# Antibody Fv design against an XRE family transcriptional regulator

The target was an XRE family transcriptional regulator from Bacilli.

Target sequence: MQYKLFALRKEQNMSQSEVASLLGITTKTYGLKERGESPFDSDEMFKLSRLFNRPMDEIFLPRSHRIGDKF

Starting Fv, numbered sequentially along each chain (H: heavy, L: light; target residues carry no prefix): VH: QVQLVQSGAEVKKPGASVKVSCKASGYEFEGTIMVWVRQAPGQGLEWMGDLIEYINYAFYSENFKGRVTMTRDTSTSTVYMELSSLRSEDTAVYYCARFDGPIFVSSHWGQGTLVTVSS VL: DIQMTQSPSSLSASVGDRVTITCQASQDDDEDLSWYQQKPGKAPKLLIYYTDNLHDGVPSRFSGSGSGQDYTLTISSLQPEDFATYYCLQENHIWDTFGQGTKLEIK

The predicted pose of the binder on its target:
Amino acid sequence: MQYKLFALRKEQNMSQSEVASLLGITTKTYGLKERGESPFDSDEMFKLSRLFNRPMDEIFLPRSHRIGDKF
Amino acid sequence: QVQLVQSGAEVKKPGASVKVSCKASGYEFEGTIMVWVRQAPGQGLEWMGDLIEYINYAFYSENFKGRVTMTRDTSTSTVYMELSSLRSEDTAVYYCARFDGPIFVSSHWGQGTLVTVSS
Amino acid sequence: DIQMTQSPSSLSASVGDRVTITCQASQDDDEDLSWYQQKPGKAPKLLIYYTDNLHDGVPSRFSGSGSGQDYTLTISSLQPEDFATYYCLQENHIWDTFGQGTKLEIK
């Protein structure tokens, strides 16, 4: 789950459908990405950084990874 | 197979504070969202706030803002809800609930903790 | 800042009846609406999540529907164990908001 994004969206009184519309994706697709079941692409991440006026590390978390998923 | 076990019933006087614990057991790879809900006798459910355990960040209901604090102890997998400046109207059963990973809605509930506030 | 209004506040029905409970949001909801059953002295139990998804272990006689501001819980053939209070819940907005509850009594 993208817990920082979830917190920021709720603080801004924004629904998932509102953010999805701003990203040009469906509400279902946004929900998958916010839950961490699908990744955000770089264009989406830049749009959200601009929307929330925050650097990316204040919005996004690395996905949970298994042994061997290091940088 | 997450289980939420809450601390036992408490009796408090007006003006005191109460701290209710909620211990999670079972598999927990990453932190979740712990929700606190109360129910006064004969009344409906009232949302108190959310604790986002992973980032240790809480959202509080406007009705409880300034009186409620939610914290966690990661070493014991326990979340706490503290309600200060108790009044007789705070007599209720207090529940913790957590998001079940795949569905991300409150699907697991603690057994409830009765807090009685009386003179 | 969404308010949830349930109707009816109470309902009496017979075993085998079809029962419908409604929940109205004060503004459009993103289908992040769930339904809960609570029996006396018990914690609430999740029935339906994201408007129409049946939670595991919930009997198929329960169903949910709705969009925008209007949402429904339907019990297609009421059973004796279904007497309880039912709550709708809006989650994943700023504030989680319960409806005031619908008490279902079995005649």

All structures and binding outcomes here were computed, not measured.

## CDR-L1, CDR-H2 and CDR-L2

The complex bearing L:Asp30Glu and L:Glu31Tyr was predicted to be tighter than the starting one. L:Asp30 had only grazed Ser15, Gln16 and Ser17, whereas the longer glutamate reached Thr27, and L:Asp29 gained a hydrogen bond to Ser17. Neither residue at L:31 made a lasting contact. The mutations were not tested separately, and this candidate became the parent.

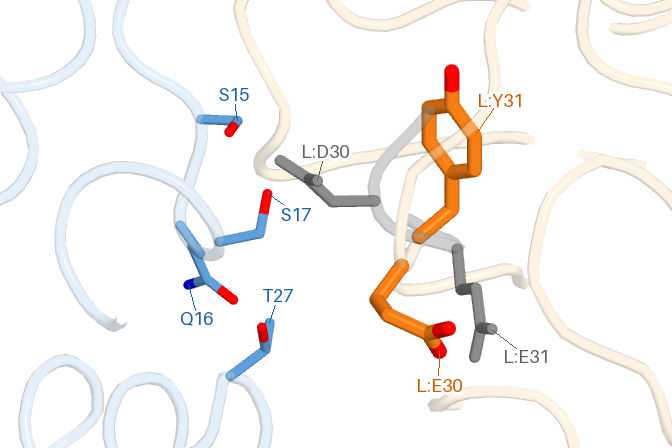
L:Asp30Glu and L:Glu31Tyr near Ser15, Gln16, Ser17 and Thr27, with old side chains gray, new ones orange and target residues blue. In every panel, a dashed line is a polar contact in that particular model; some don't hold up in repeat predictions, and the text doesn't count them.

The predicted affinity of the H:Ile52Ala and H:Phe59Tyr candidate came out behind the parent's. Isoleucine had covered Tyr3, Phe6 and Ala7, while alanine scarcely reached Ala7. H:Tyr59 exchanged packing on Ala7, Lys10 and Glu11 for a hydrogen bond to Asn13. Lost nonpolar contact with this helix probably outweighed that gain.

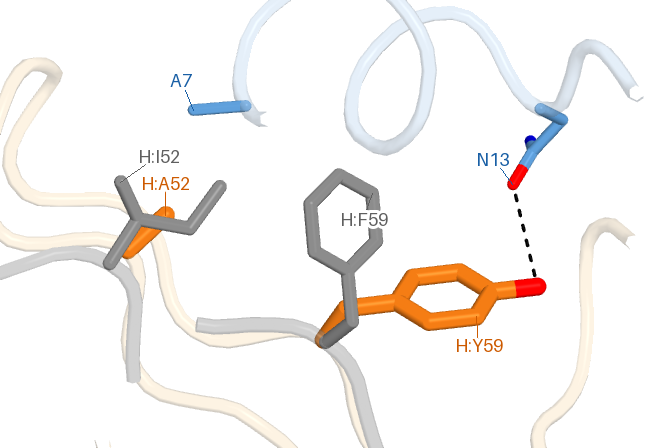
H:Ile52Ala and H:Phe59Tyr near Ala7 and Asn13, with the parent overlaid on the new pose.

With H:Phe59Gln and L:Tyr50Glu, the modelled interaction suffered. The pose shifted, and H:Gln59 offered a hydrogen bond to Lys10 in place of the ring's packing. L:Glu50 formed a salt bridge with Arg35 but lay near Glu37, where repulsion may have offset it.

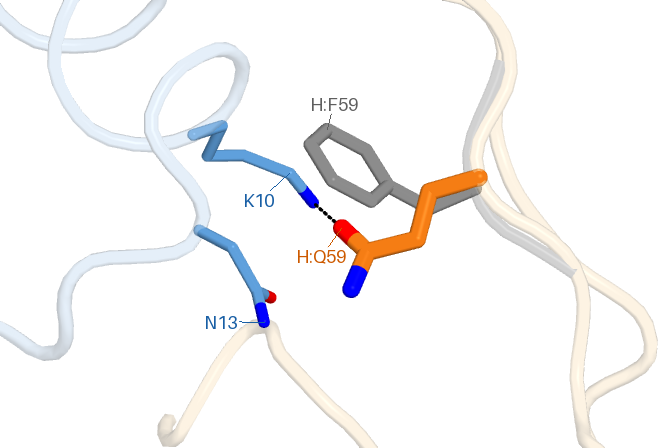
H:Phe59Gln near Lys10 and Asn13, with the parent overlaid on the new pose.

Predicted binding with H:Tyr54Glu and L:Asp29Glu went down. H:Glu54 still met Tyr3 but lost Leu61, and L:Glu29 kept the hydrogen bond to Ser17 but not to Ser15. Either loss could have been responsible.

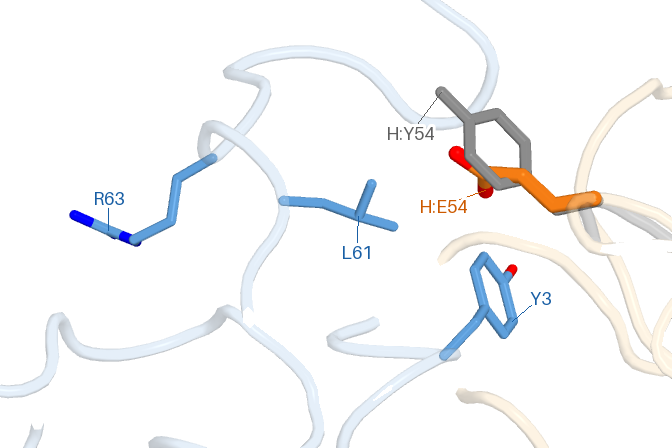
H:Tyr54Glu with Tyr3, Leu61 and Arg63.

L:Asp32Glu alone gave a complex predicted to be tighter, and was carried forward. Both acids formed a salt bridge with Arg35, so the extra methylene may have improved its geometry. Elsewhere, H:Tyr57 regained packing against Glu11.

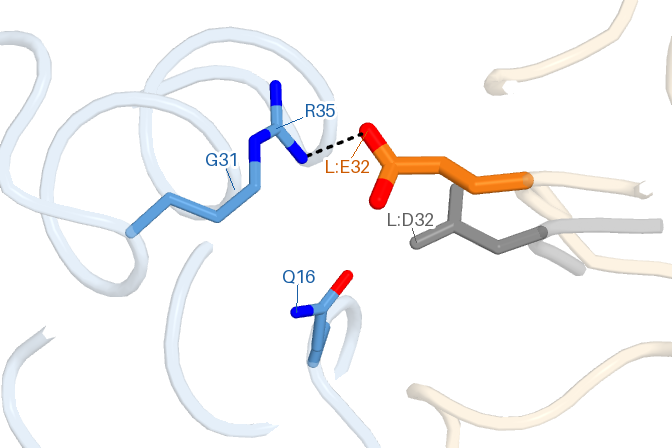
L:Asp32Glu with Gln16, Gly31 and Arg35.

The computed affinity of the H:Ile55Leu and H:Tyr57Lys candidate came out ahead, making it the parent. H:Ile55 had rested on Lys4, whereas leucine lay against Ala7 and Glu11. H:Lys57 replaced tyrosine's hydrogen bond and packing at Glu11 with a salt bridge, plausibly a better match for that acid. The pose also moved, passing Tyr3 from H:Gly31, H:Ile33 and H:Ile52 to H:Phe29 and H:Glu30.

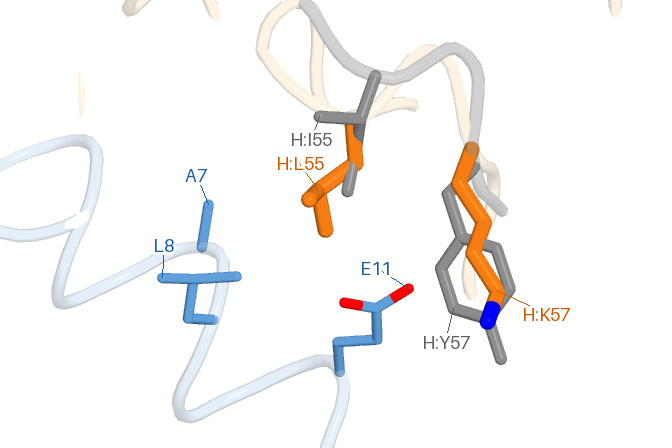
H:Ile55Leu and H:Tyr57Lys near Ala7, Leu8 and Glu11, with the parent overlaid on the new pose.

## CDR-L3 and CDR-L2

With L:Ile94Tyr, the predicted interaction was essentially unaffected, and the parent stayed. Both side chains lay against Asn13 and Met14. Lys10 gained a backbone hydrogen bond with L:Tyr94 and a salt bridge with L:Asp96, without evident benefit.

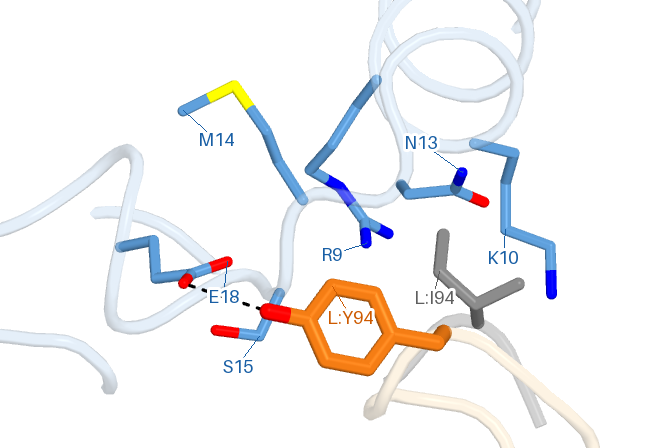
L:Ile94Tyr among Lys10, Asn13, Met14 and neighboring target residues.

Computed binding with L:Tyr50Phe stayed put, and the mutation was not kept. Either ring leaned on Arg35, suggesting that the hydroxyl mattered little in this parent.

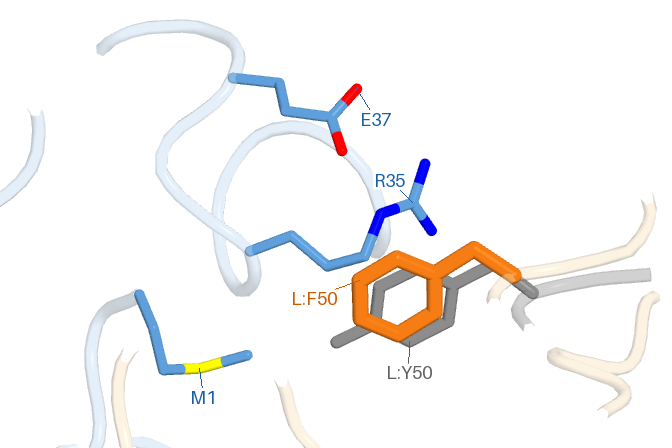
L:Tyr50Phe with Met1, Arg35 and Glu37.

## CDR-H1, CDR-L1 and the CDR3 loops

The complex bearing H:Gly31Asp and L:Glu30Gly was predicted to be looser. H:Asp31 settled against Tyr3 as H:Phe29 lost that contact. L:Gly30 only brushed Thr27 and Lys28, giving up glutamate's packing on Thr27, and L:Glu32 lost a hydrogen bond to Gln16. The cost could have come from either chain.

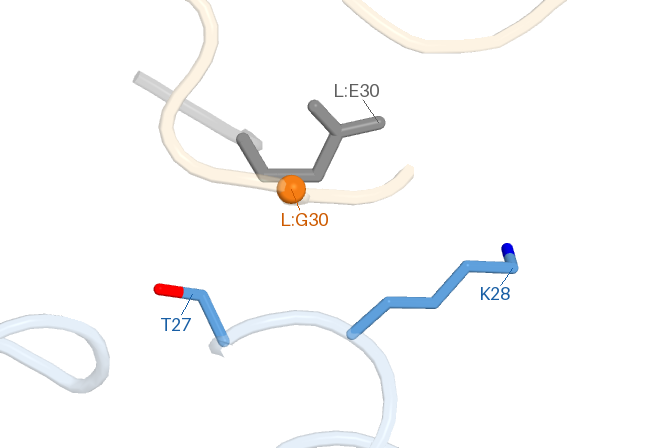
L:Glu30Gly with Thr27 and Lys28.

The predicted affinity of the H:Gly101Asn candidate came out even, leaving the parent in place. Glycine had made no stable contact and asparagine merely skimmed Met1, probably too little to matter.

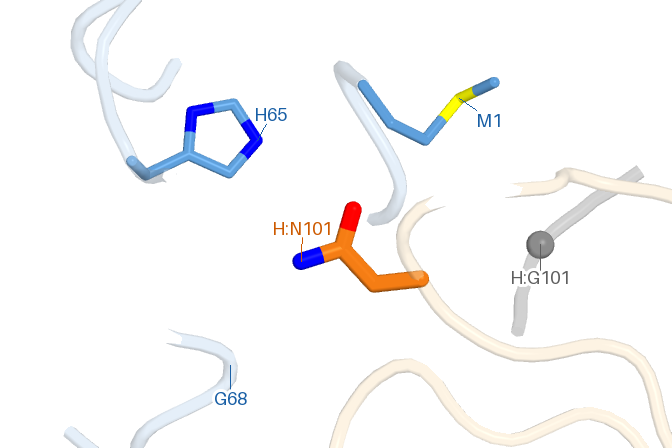
H:Gly101Asn near Met1, His65 and Gly68, with the parent overlaid on the new pose.

H:Ile103Gly and L:Asn92Ala left the modelled interaction about the same and were not kept. Neither residue at H:103 engaged the target steadily. L:Ala92 still packed against Gln16, and losing the main-chain hydrogen bond there had no apparent net cost.

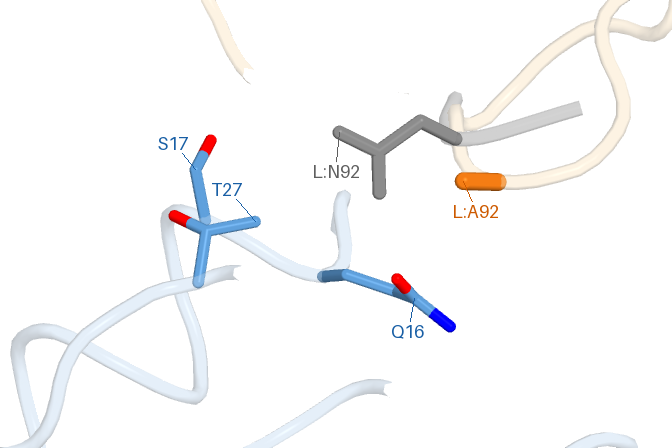
L:Asn92Ala with Gln16, Ser17 and Thr27.

Predicted binding with H:Phe99Tyr and L:Glu30Gly went up, and this candidate became the parent. Local contacts did not explain it: neither ring at H:99 held the target, and glycine again gave up packing on Thr27. The benefit may have been indirect, as H:Glu30 gained a salt bridge with Lys4, H:Phe104 met Tyr3 and L:Asp29 met Ser15. Neither mutation was tested alone.

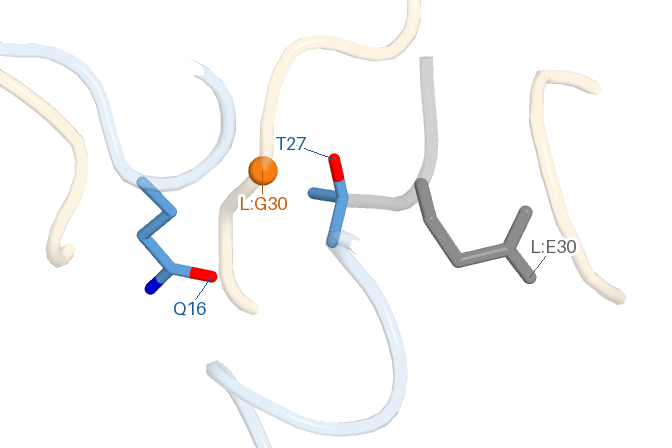
L:Glu30Gly near Gln16 and Thr27, with the previous parent overlaid on the new pose.

L:Ile94Tyr, repeated on this parent, gave a complex predicted to be looser. Here isoleucine already had the backbone hydrogen bond to Lys10 and touched Asn13 and Met14, while tyrosine kept only Asn13. That may be why a previously neutral mutation now carried a cost.

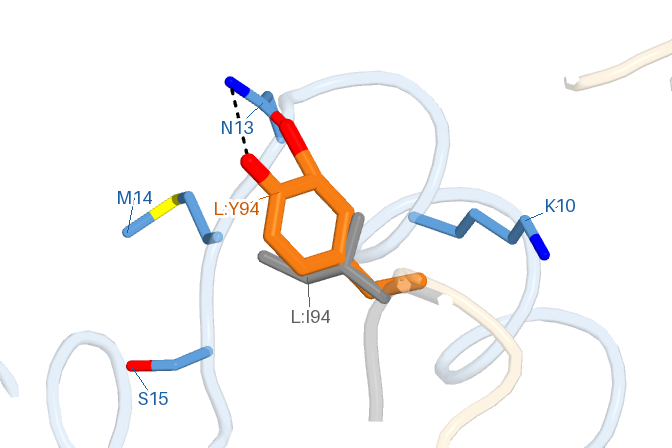
L:Ile94Tyr with Lys10, Asn13, Met14 and Ser15.

## Around target Tyr3, Arg35 and Ser15 to Ser17

The computed affinity of the H:Tyr54Gln and H:Phe104Met candidate came out behind. H:Tyr54 had spanned Tyr3, Lys4 and Ala7 and hydrogen-bonded to the Glu58 backbone, but glutamine retained only Tyr3. Residue H:104 left Met1, Tyr3 and Phe6 for Arg35, and the pose shifted. The flexible replacements probably covered this surface less well than the rings.

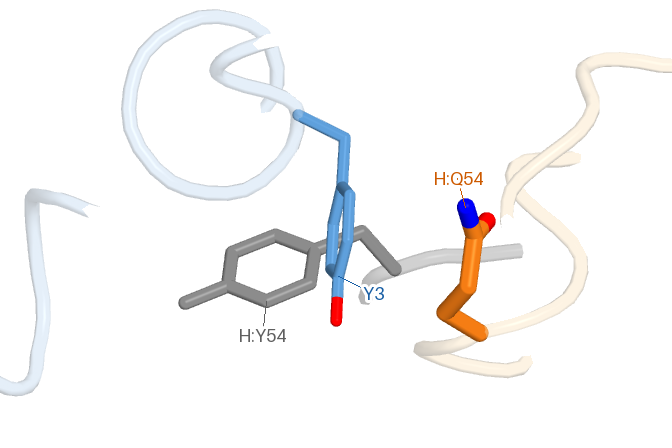
H:Tyr54Gln beside Tyr3, with the parent overlaid on the new pose.

With L:Tyr50Arg, the predicted interaction suffered badly. Arginine kept contact with Arg35 and formed a salt bridge with Glu37, but set positive charges side by side. Repulsion may have driven the accompanying change of pose, in which H:Glu30 lost Tyr3 and Lys4.

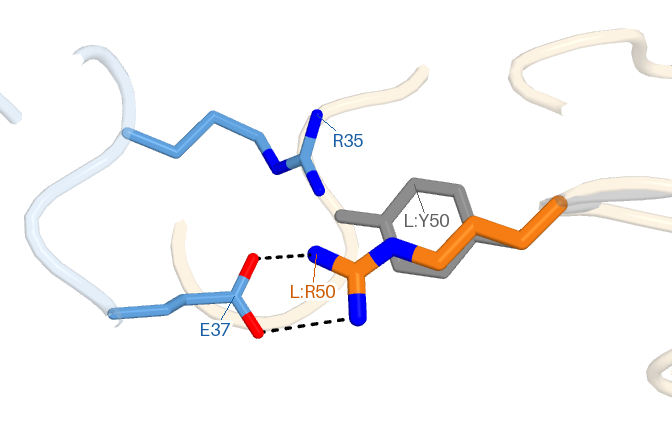
L:Tyr50Arg near Arg35 and Glu37, with the parent overlaid on the new pose.

Modelled binding with H:Asp50Glu and H:Tyr54Phe went down. H:Glu50 preserved the salt bridge with Lys10, and H:Phe54 preserved the ring's packing but had no hydroxyl for the Glu58 backbone. That missing bond may have contributed, as may the lost salt bridge between H:Glu30 and Lys4.

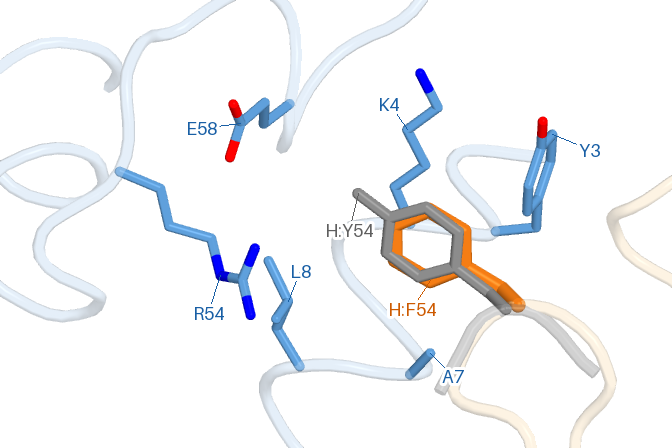
H:Tyr54Phe among Tyr3, Lys4, Ala7, Glu58 and neighboring target residues.

The complex bearing H:Tyr54Glu and L:Gly30Ser was predicted to be looser. Serine restored packing on Thr27, but H:Glu54 kept only a glancing contact with Tyr3. In the altered pose, H:Phe29 and H:Glu30 also lost Tyr3. A carboxylate was probably a poor substitute for the broad aromatic face.

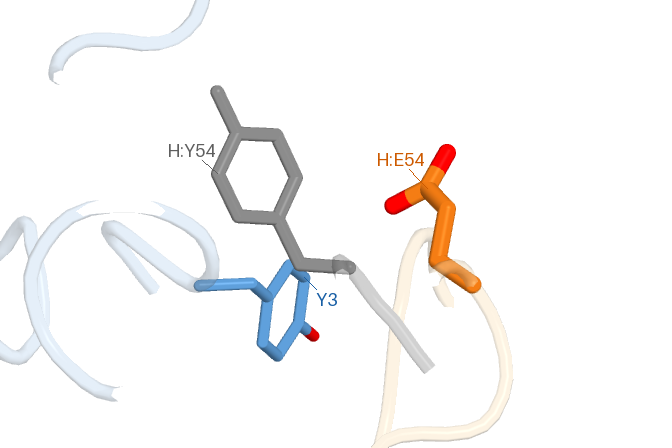
H:Tyr54Glu beside Tyr3, with the parent overlaid on the new pose.

The predicted affinity of the H:Glu30Phe and L:Asp29His candidate came out far behind. H:Phe30 still lay on Tyr3 but lacked glutamate's hydrogen bond to it and salt bridge with Lys4. L:His29 lost the packing on Ser15 and the main-chain hydrogen bonds with Gln16 and Ser17. Losing polar anchors on both chains may explain the size of the drop.

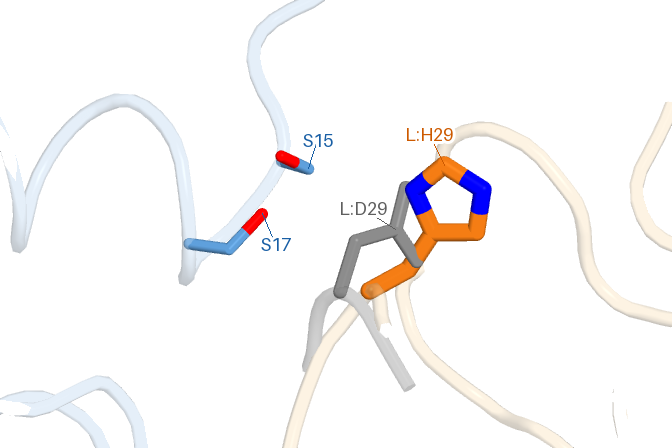
L:Asp29His with Ser15 and Ser17.

## The whole interface

The best design differed from the start by H:Ile55Leu, H:Tyr57Lys, H:Phe99Tyr, L:Asp30Gly (by way of glutamate), L:Glu31Tyr and L:Asp32Glu. It was predicted to bind far better than the starting Fv, with moderate confidence in the modelled interface.

Final Fv: VH: QVQLVQSGAEVKKPGASVKVSCKASGYEFEGTIMVWVRQAPGQGLEWMGDLIEYLNKAFYSENFKGRVTMTRDTSTSTVYMELSSLRSEDTAVYYCARYDGPIFVSSHWGQGTLVTVSS VL: DIQMTQSPSSLSASVGDRVTITCQASQDDGYELSWYQQKPGKAPKLLIYYTDNLHDGVPSRFSGSGSGQDYTLTISSLQPEDFATYYCLQENHIWDTFGQGTKLEIK

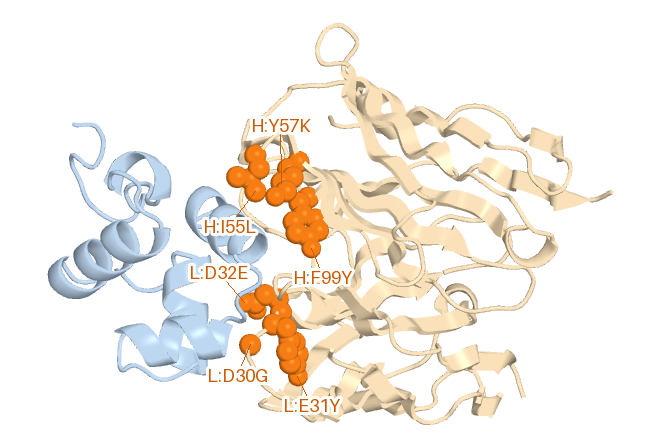
The final complex, with the target pale blue, the binder pale orange and side chains that differ from the start as orange spheres.

The predictions favored aromatic and aliphatic cover from Met1 through the target's first helix, supplied by H:Phe29, H:Ile33, H:Ile52, H:Tyr54, H:Leu55, H:Phe59 and H:Phe104. Tyrosine at H:54 also reached the Glu58 backbone. Every candidate replacing it fell behind, though each carried another mutation.

Around that core, they favored complementary charges: H:Glu30 for Lys4, H:Asp50 for Lys10, H:Lys57 for Glu11 and L:Glu32 for Arg35. Only L:Asp32Glu was isolated as a predicted gain. An uncharged ring at L:50 suited Arg35, L:Ile94 fitted Asn13 and Met14, and L:Asp29 held the backbone of Gln16 and Ser17.

They disfavored charge at L:50, especially arginine, probably because Arg35 and Glu37 presented a like charge to either sign. On the less direct evidence of paired mutations, they also argued against shrinking H:Ile52, making H:Phe59 more polar, or replacing H:Glu30 and L:Asp29 with rings.